# Tuning a nanobody against a phosphocarrier protein

The target is a phosphocarrier protein from Thermodesulfobacteriota, possibly one domain of it, and the binder is a 120-residue nanobody.

Target sequence: MGLTALTDQVTEIEQEFVVPNKLGFHARVAAQIVKTASRFRSDVRLIKDETSVNGKSILDVLSLECPQGTTVKVITRGDDAEDALKAVAELFQSKFGES

Starting nanobody: QVQLQESGGGLVQAGGSLRLSCAASGSSISGYGAGWYRQAPGKQRELVAAISADGRTKYANSVKGRFTISRDNAANTVYLQMNSLKPEDTAVYYCNVWRDDIDTPFVEYWGQGTQVTVSS

Predicted structure:
Amino acid sequence: MGLTALTDQVTEIEQEFVVPNKLGFHARVAAQIVKTASRFRSDVRLIKDETSVNGKSILDVLSLECPQGTTVKVITRGDDAEDALKAVAELFQSKFGES
Amino acid sequence: QVQLQESGGGLVQAGGSLRLSCAASGSSISGYGAGWYRQAPGKQRELVAAISADGRTKYANSVKGRFTISRDNAANTVYLQMNSLKPEDTAVYYCNVWRDDIDTPFVEYWGQGTQVTVSS
């Protein structure tokens, strides 16, 4: 029986956001991003300029140095990449629950 | 409840060193991550350094090689050693701690800040 399944097909999608909140990516916001991203099996990466960090690591997200007004690209890759990106987008849309 | 108090700030000449301390009270911070931020007048607060509960560190590019974050859990204290200080390091420095448990809401505490002034 030579049945082969390509279970490794991988969706990768991306969207850019402007950091909307006054304090930018401080620890609470980084934790929200990490907790949200960690609900999904997909990889989540955050990119500012040429720097790319793991969106599931609070230290990595903090190190990206994203004050208010910064443009950040979010890339999700995996079986649930669309749902992951939507969940992260909702954080930006709600200003992370901050002003 | 954790309360944080920064100390060790002051006036220093360029090229000098300072060591900031962030003493925590109310609860142990041994399971917390910790960070130092700074805010110069008219600028946004920016990350300087962070250390995870298990000791991993990250630094802002502007301070790599000059600043070192460390922690002493027995003393319930976080430190920032600042060497080769430059006038652009002048700011109020804030300590913060956070706890990122899967089963509990995010917890974050901030100190009131300590002024660092670097004269040329």

The target's site combines helical residues (Ala27, Arg28, Ala31, Lys35, Ile58, Leu59, Leu62, Ser63) with loop residues (Leu23, Phe25, His26, Glu65, Pro67, Gln68). Numbering is sequential along each chain and follows no antibody scheme.

Every structure and binding outcome here is computed, and nothing is measured. Each mutant is built on and compared with the reference, the best design so far.

## 1. Lys58Gln

What does Lys58Gln do in the binder's CDR2 loop? The calculation rates it level with the reference, so it is not kept. Lysine lies against the target's Leu59 and Ser63 and forms a salt bridge with Asp60. Neutral glutamine keeps the packing without the bridge, which suggests that the charge pair adds little.

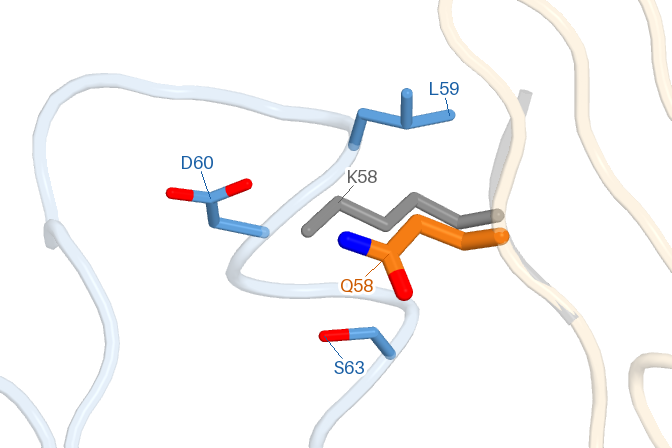
Lys58Gln near the target's Leu59, Asp60 and Ser63, with the old side chain gray, the new one orange and target residues blue. Only one of the repeated predictions is pictured each time, with dashes for its possible hydrogen bonds; the text follows the consensus of the predictions, so the two can differ.

## 2. Arg56Lys

How does Arg56Lys, also in CDR2, compare? Predicted binding is essentially unchanged, and the reference stands. Arginine rests on the target's Leu59, whereas lysine keeps the positive charge but only grazes that leucine. Close contact from this position appears to be optional.

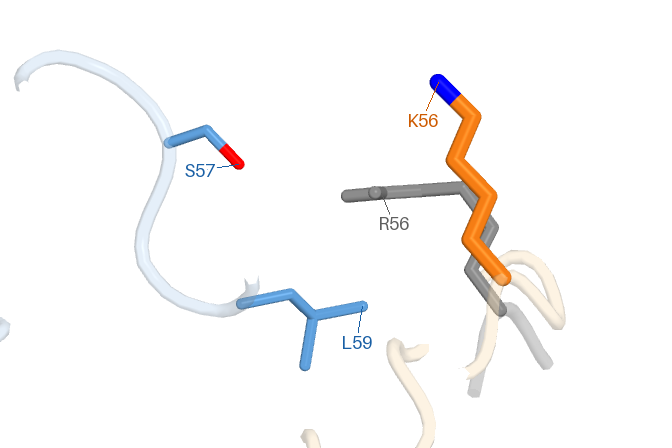
Arg56Lys beside the target's Ser57 and Leu59.

## 3. Asp101Pro

What follows from Asp101Pro in the binder's CDR3 loop? The predicted effect is neutral, and aspartate stays. It only brushes the target's Lys35, while proline's nonpolar ring settles against Ala31 and Val34. However, the binder's Glu108 loses its hydrogen bond to the target's His26, so gain and loss may cancel.

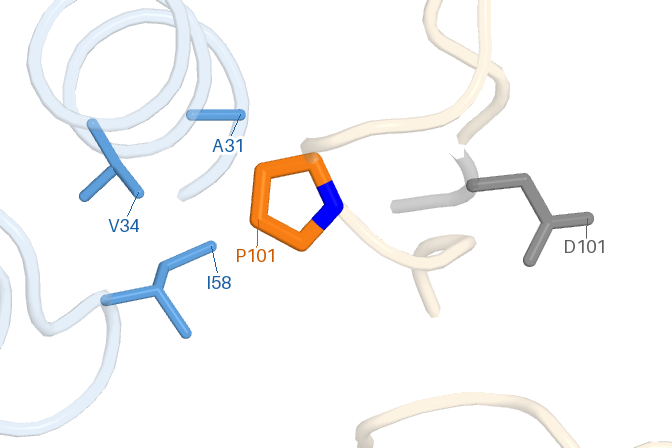
Asp101Pro with the target's Ala31, Val34 and Ile58, the old binder laid onto the new pose.

## 4. Asp100Thr

How does Asp100Thr in CDR3 fare? It ties with the reference by the score and is set aside. Aspartate forms a salt bridge with the target's Lys35. Threonine hydrogen-bonds to that lysine instead and also contacts Ala31, while the bond from the binder's Glu108 to the target's His26 disappears. A neutral polar group seems an adequate partner for Lys35.

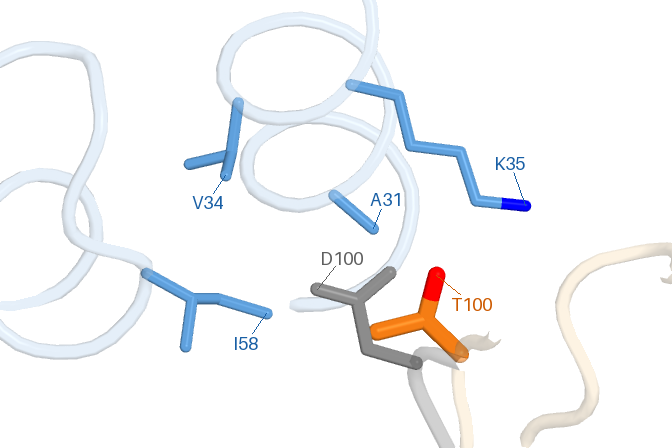
Asp100Thr among the target's Ala31, Val34, Lys35 and Ile58.

## 5. Asp101Gln

What is the effect of Asp101Gln in CDR3? The calculation shows no real preference, so the reference is retained. Both side chains make only glancing contact with the target's Lys35, which may be why removing the charge matters so little. A new contact between the binder's framework Gln44 and the target's Gln68 brings no net benefit.

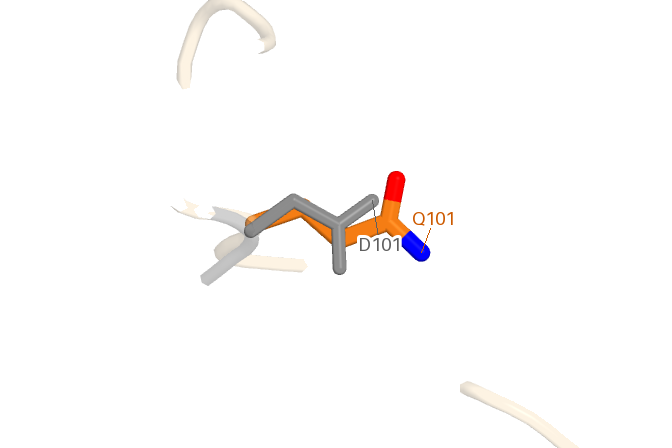
Asp101Gln, with no target residue close enough to be drawn.

## 6. Arg56Val

Does Arg56Val in CDR2 change anything? The mutant is expected to bind about as well as the reference and is not adopted. Valine meets the target's Leu59 just as arginine does. With arginine, lysine and valine all comparable, this position appears to need neither length nor positive charge.

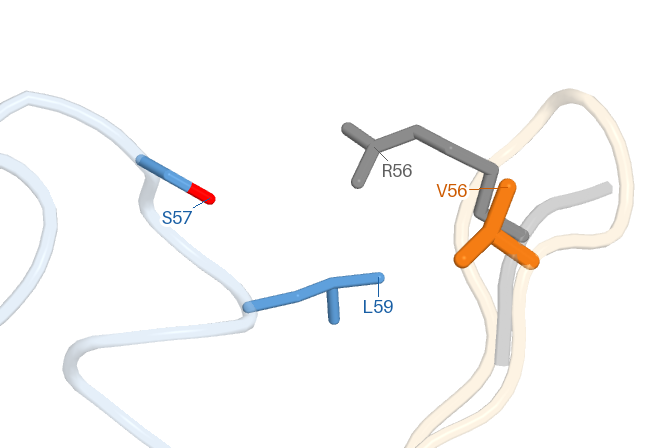
Arg56Val beside the target's Ser57 and Leu59.

## 7. Ala50Val

What does Ala50Val do in CDR2? It is predicted to boost binding, and this mutant becomes the reference. Alanine scarcely reaches the target's Leu59 and Leu62, but valine sits against both. Its extra carbons probably fill spare room over this hydrophobic patch, burying nonpolar surface with a side chain that has little flexibility to lose.

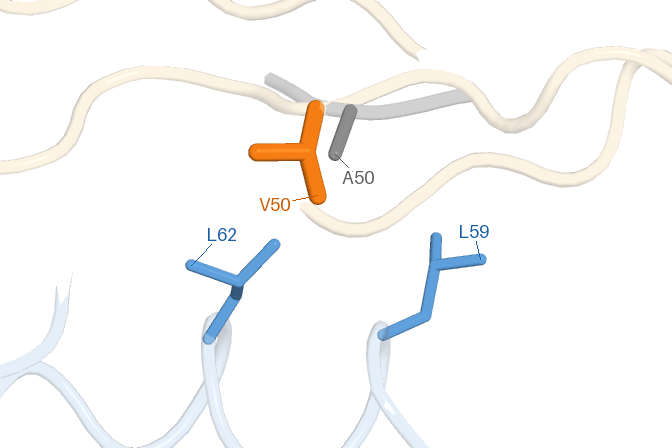
Ala50Val facing the target's Leu59 and Leu62.

## 8. Ser52Tyr

What happens with Ser52Tyr in CDR2? The calculation strongly disfavors it, and serine stays. Serine lies directly against the target's Leu59. With tyrosine, the complex has no reliably predicted arrangement, so new contacts cannot be read. A plausible inference is that the ring is too large for so close an approach.

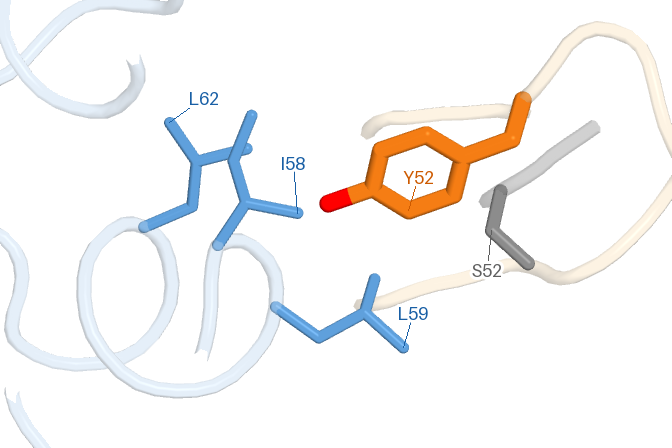
Ser52Tyr near the target's Ile58, Leu59 and Leu62.

## 9. Lys58Trp

How does Lys58Trp in CDR2 compare? This mutant is expected to be a weaker binder and is dropped. Tryptophan keeps lysine's contacts with the target's Leu59 and Ser63 and reaches Glu65, but gives up the Asp60 salt bridge. The binder's Ser52 also leaves the target's Leu59, and its Glu108 loses a hydrogen bond that the reference makes to the backbone of the target's Ala27. Since glutamine sheds the bridge harmlessly, bulk that shifts the binder is the likelier cause.

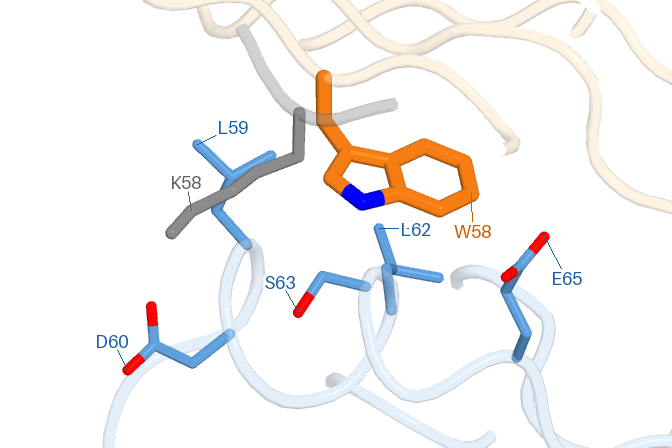
Lys58Trp with the target's Leu59, Asp60, Leu62, Ser63 and Glu65.

## 10. Lys58Tyr/Glu108Trp

What comes of Lys58Tyr/Glu108Trp, spanning CDR2 and CDR3? The predicted effect is sharply negative, and neither replacement is kept. In the reference, lysine meets the target's Leu59, Ser63 and Asp60, while glutamate hydrogen-bonds to His26 and the Ala27 backbone. The mutant yields no trustworthy model of the complex. Either aromatic ring could crowd the interface, and both acidic and basic contacts are given up, so the blame cannot be assigned.

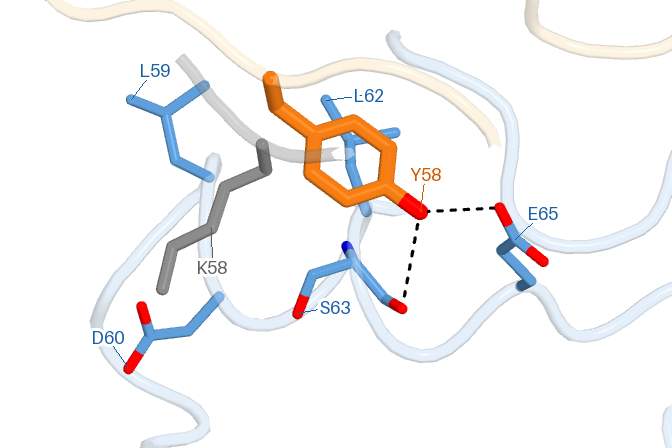
Lys58Tyr with the target's Leu59, Asp60, Leu62, Ser63 and Glu65.

## 11. Arg99Gly/Pro105Glu

How does Arg99Gly/Pro105Glu, both in CDR3, fare? It is superior by the score, and both replacements enter the reference. Neither position touches the target consistently, before or after, so direct contacts do not explain the result. Adding glycine and removing proline may let the loop settle differently, and the net charge becomes more negative. Neither replacement can be credited alone.

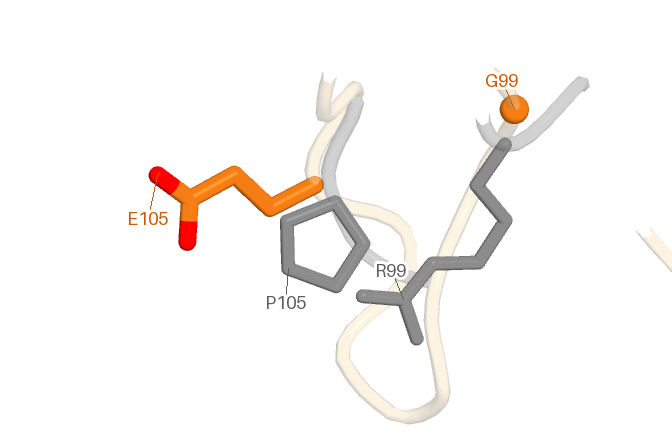
Arg99Gly/Pro105Glu, with no target residue close enough to be drawn.

## 12. Lys58Val

What does Lys58Val do in CDR2? It is favored by the calculation and is carried forward in the new reference. Valine retains lysine's contacts with the target's Leu59 and Ser63, without the Asp60 salt bridge. The target's Leu62 gains contact with the binder's Leu47 and loses it with the binder's Trp98. A compact nonpolar side chain probably suits this leucine-rich surface better than flexible, polar lysine or glutamine, while avoiding tryptophan's bulk.

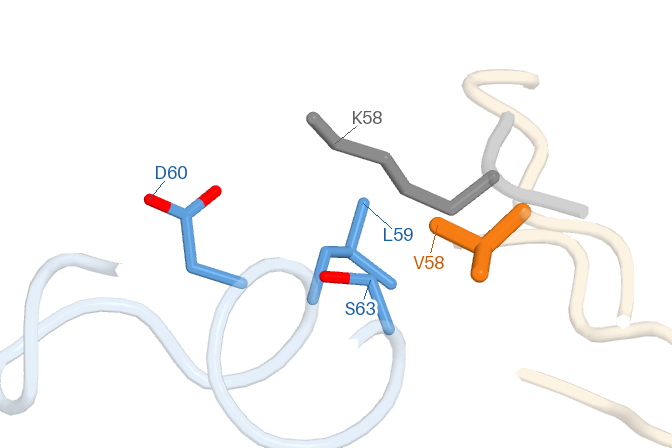
Lys58Val near the target's Leu59, Asp60 and Ser63.

## 13. Glu108Thr

What is the effect of Glu108Thr in CDR3? It is predicted to diminish binding greatly, so glutamate remains. In the current reference, glutamate nestles against the target's His26 and Ala27, hydrogen-bonding to His26 and to the backbone of Ala27 and Arg28. Threonine merely lies against Arg28, probably too short to make those bonds.

Elsewhere, the binder's Ser52 leaves the target's Leu59, and the backbone of the binder's Asn61 loses a hydrogen bond to the target's Glu65. A contact gained between the binder's Gln44 and the target's Pro67 does not compensate.

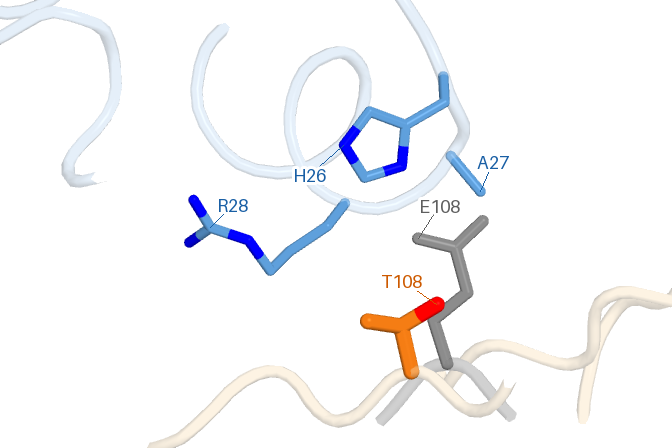
Glu108Thr at the target's His26, Ala27 and Arg28.

## 14. Glu108Asp

How does Glu108Asp in CDR3 compare? It is far inferior by the score and is discarded. Aspartate keeps the negative charge but is one carbon shorter. It contacts the target's Arg28 and makes none of glutamate's hydrogen bonds. The binder's Ser52 and Phe106 also lose touch with the target's Leu59 and Ile58, respectively. Charge alone appears insufficient: the carboxylate must reach His26 and the neighboring backbone NH groups.

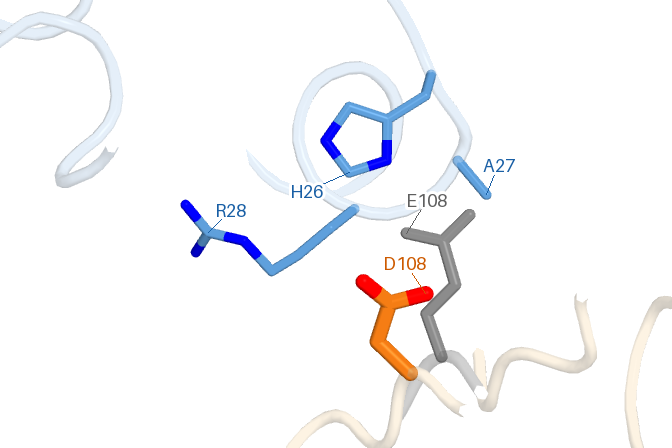
Glu108Asp at the target's His26, Ala27 and Arg28.

## 15. Arg56Ile/Phe106Leu

What follows from Arg56Ile/Phe106Leu, in CDR2 and CDR3? The mutant is expected to be a much weaker binder, and the reference holds. Isoleucine preserves arginine's contact with the target's Leu59. Phenylalanine spans the target's Ala27, Arg28, Ala31 and Ile58, whereas leucine covers only Arg28 and Ala31. The binder's Glu108 gains contact with the target's Arg28, to no avail. Because position 56 tolerates the similar valine, losing the broad ring is the likelier cause, though no mutant isolates it.

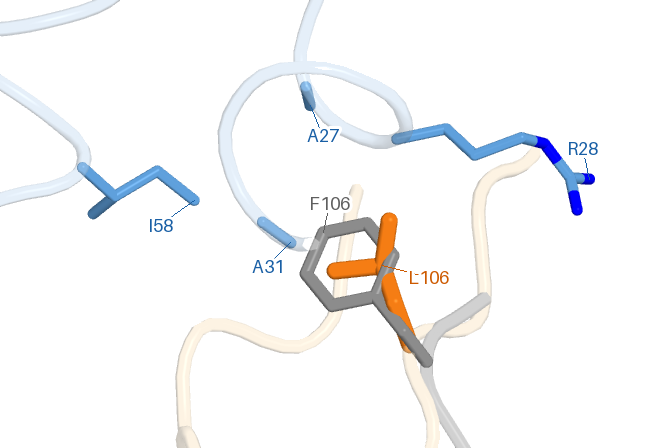
Phe106Leu with the target's Ala27, Arg28, Ala31 and Ile58.

## 16. Ser52Asn/Glu108Arg

What happens with Ser52Asn/Glu108Arg, in CDR2 and CDR3? The calculation heavily disfavors the pair, and neither is adopted. Serine ordinarily touches the target's Leu59, and glutamate bonds to His26 and the adjacent backbone, but the mutant cannot be placed on the target with confidence. Arginine cannot accept glutamate's hydrogen bonds and may repel the target's Arg28, while asparagine may crowd Leu59. Their separate effects are unknown.

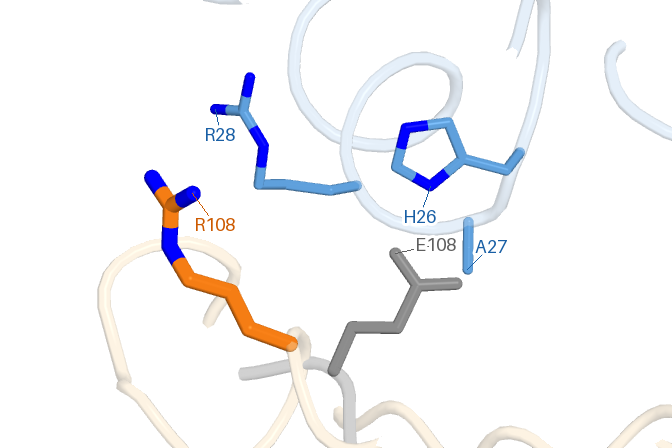
Glu108Arg near the target's His26, Ala27 and Arg28, the mutant laid onto the earlier design's pose.

## What this target wants from a binder

The best design carries Ala50Val/Lys58Val/Arg99Gly/Pro105Glu. It is far superior to the starting nanobody by the score, and its interface is predicted with confidence.

Final nanobody: QVQLQESGGGLVQAGGSLRLSCAASGSSISGYGAGWYRQAPGKQRELVAVISADGRTVYANSVKGRFTISRDNAANTVYLQMNSLKPEDTAVYYCNVWGDDIDTEFVEYWGQGTQVTVSS

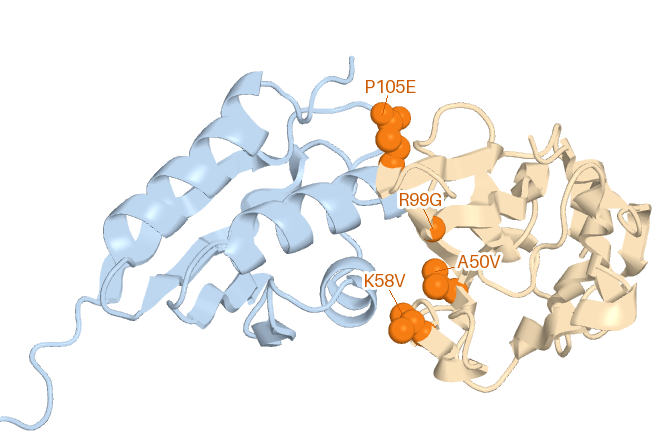
The final complex, with the target pale blue, the binder pale orange and the side chains that differ from the start as orange spheres.

At the target's His26, Ala27 and Arg28, the predictions favor glutamate at binder position 108, with both the reach and the acceptor oxygens to bond there. Nearby, they appear to favor the broad ring of the binder's Phe106. The binder's Trp98 covers the target's Ala27, Ile58 and Leu59, and its framework Tyr37 and Trp110 flank the target's His26, though these three remain untested.

Over the target's Leu59, Leu62 and Ser63, the predictions favor compact side chains: valine at binder positions 50 and 58, and small serine at 52. They also favor Gly99 together with Glu105 in CDR3, for reasons the contacts leave open. Binder positions 56, 100 and 101 tolerate the single replacements tried, and the salt bridges to the target's Asp60 and Lys35 seem dispensable.

What the predictions argue against is a bulky aromatic ring at binder position 52 or 58, a shorter side chain at 108 and, less certainly, a smaller one at 106.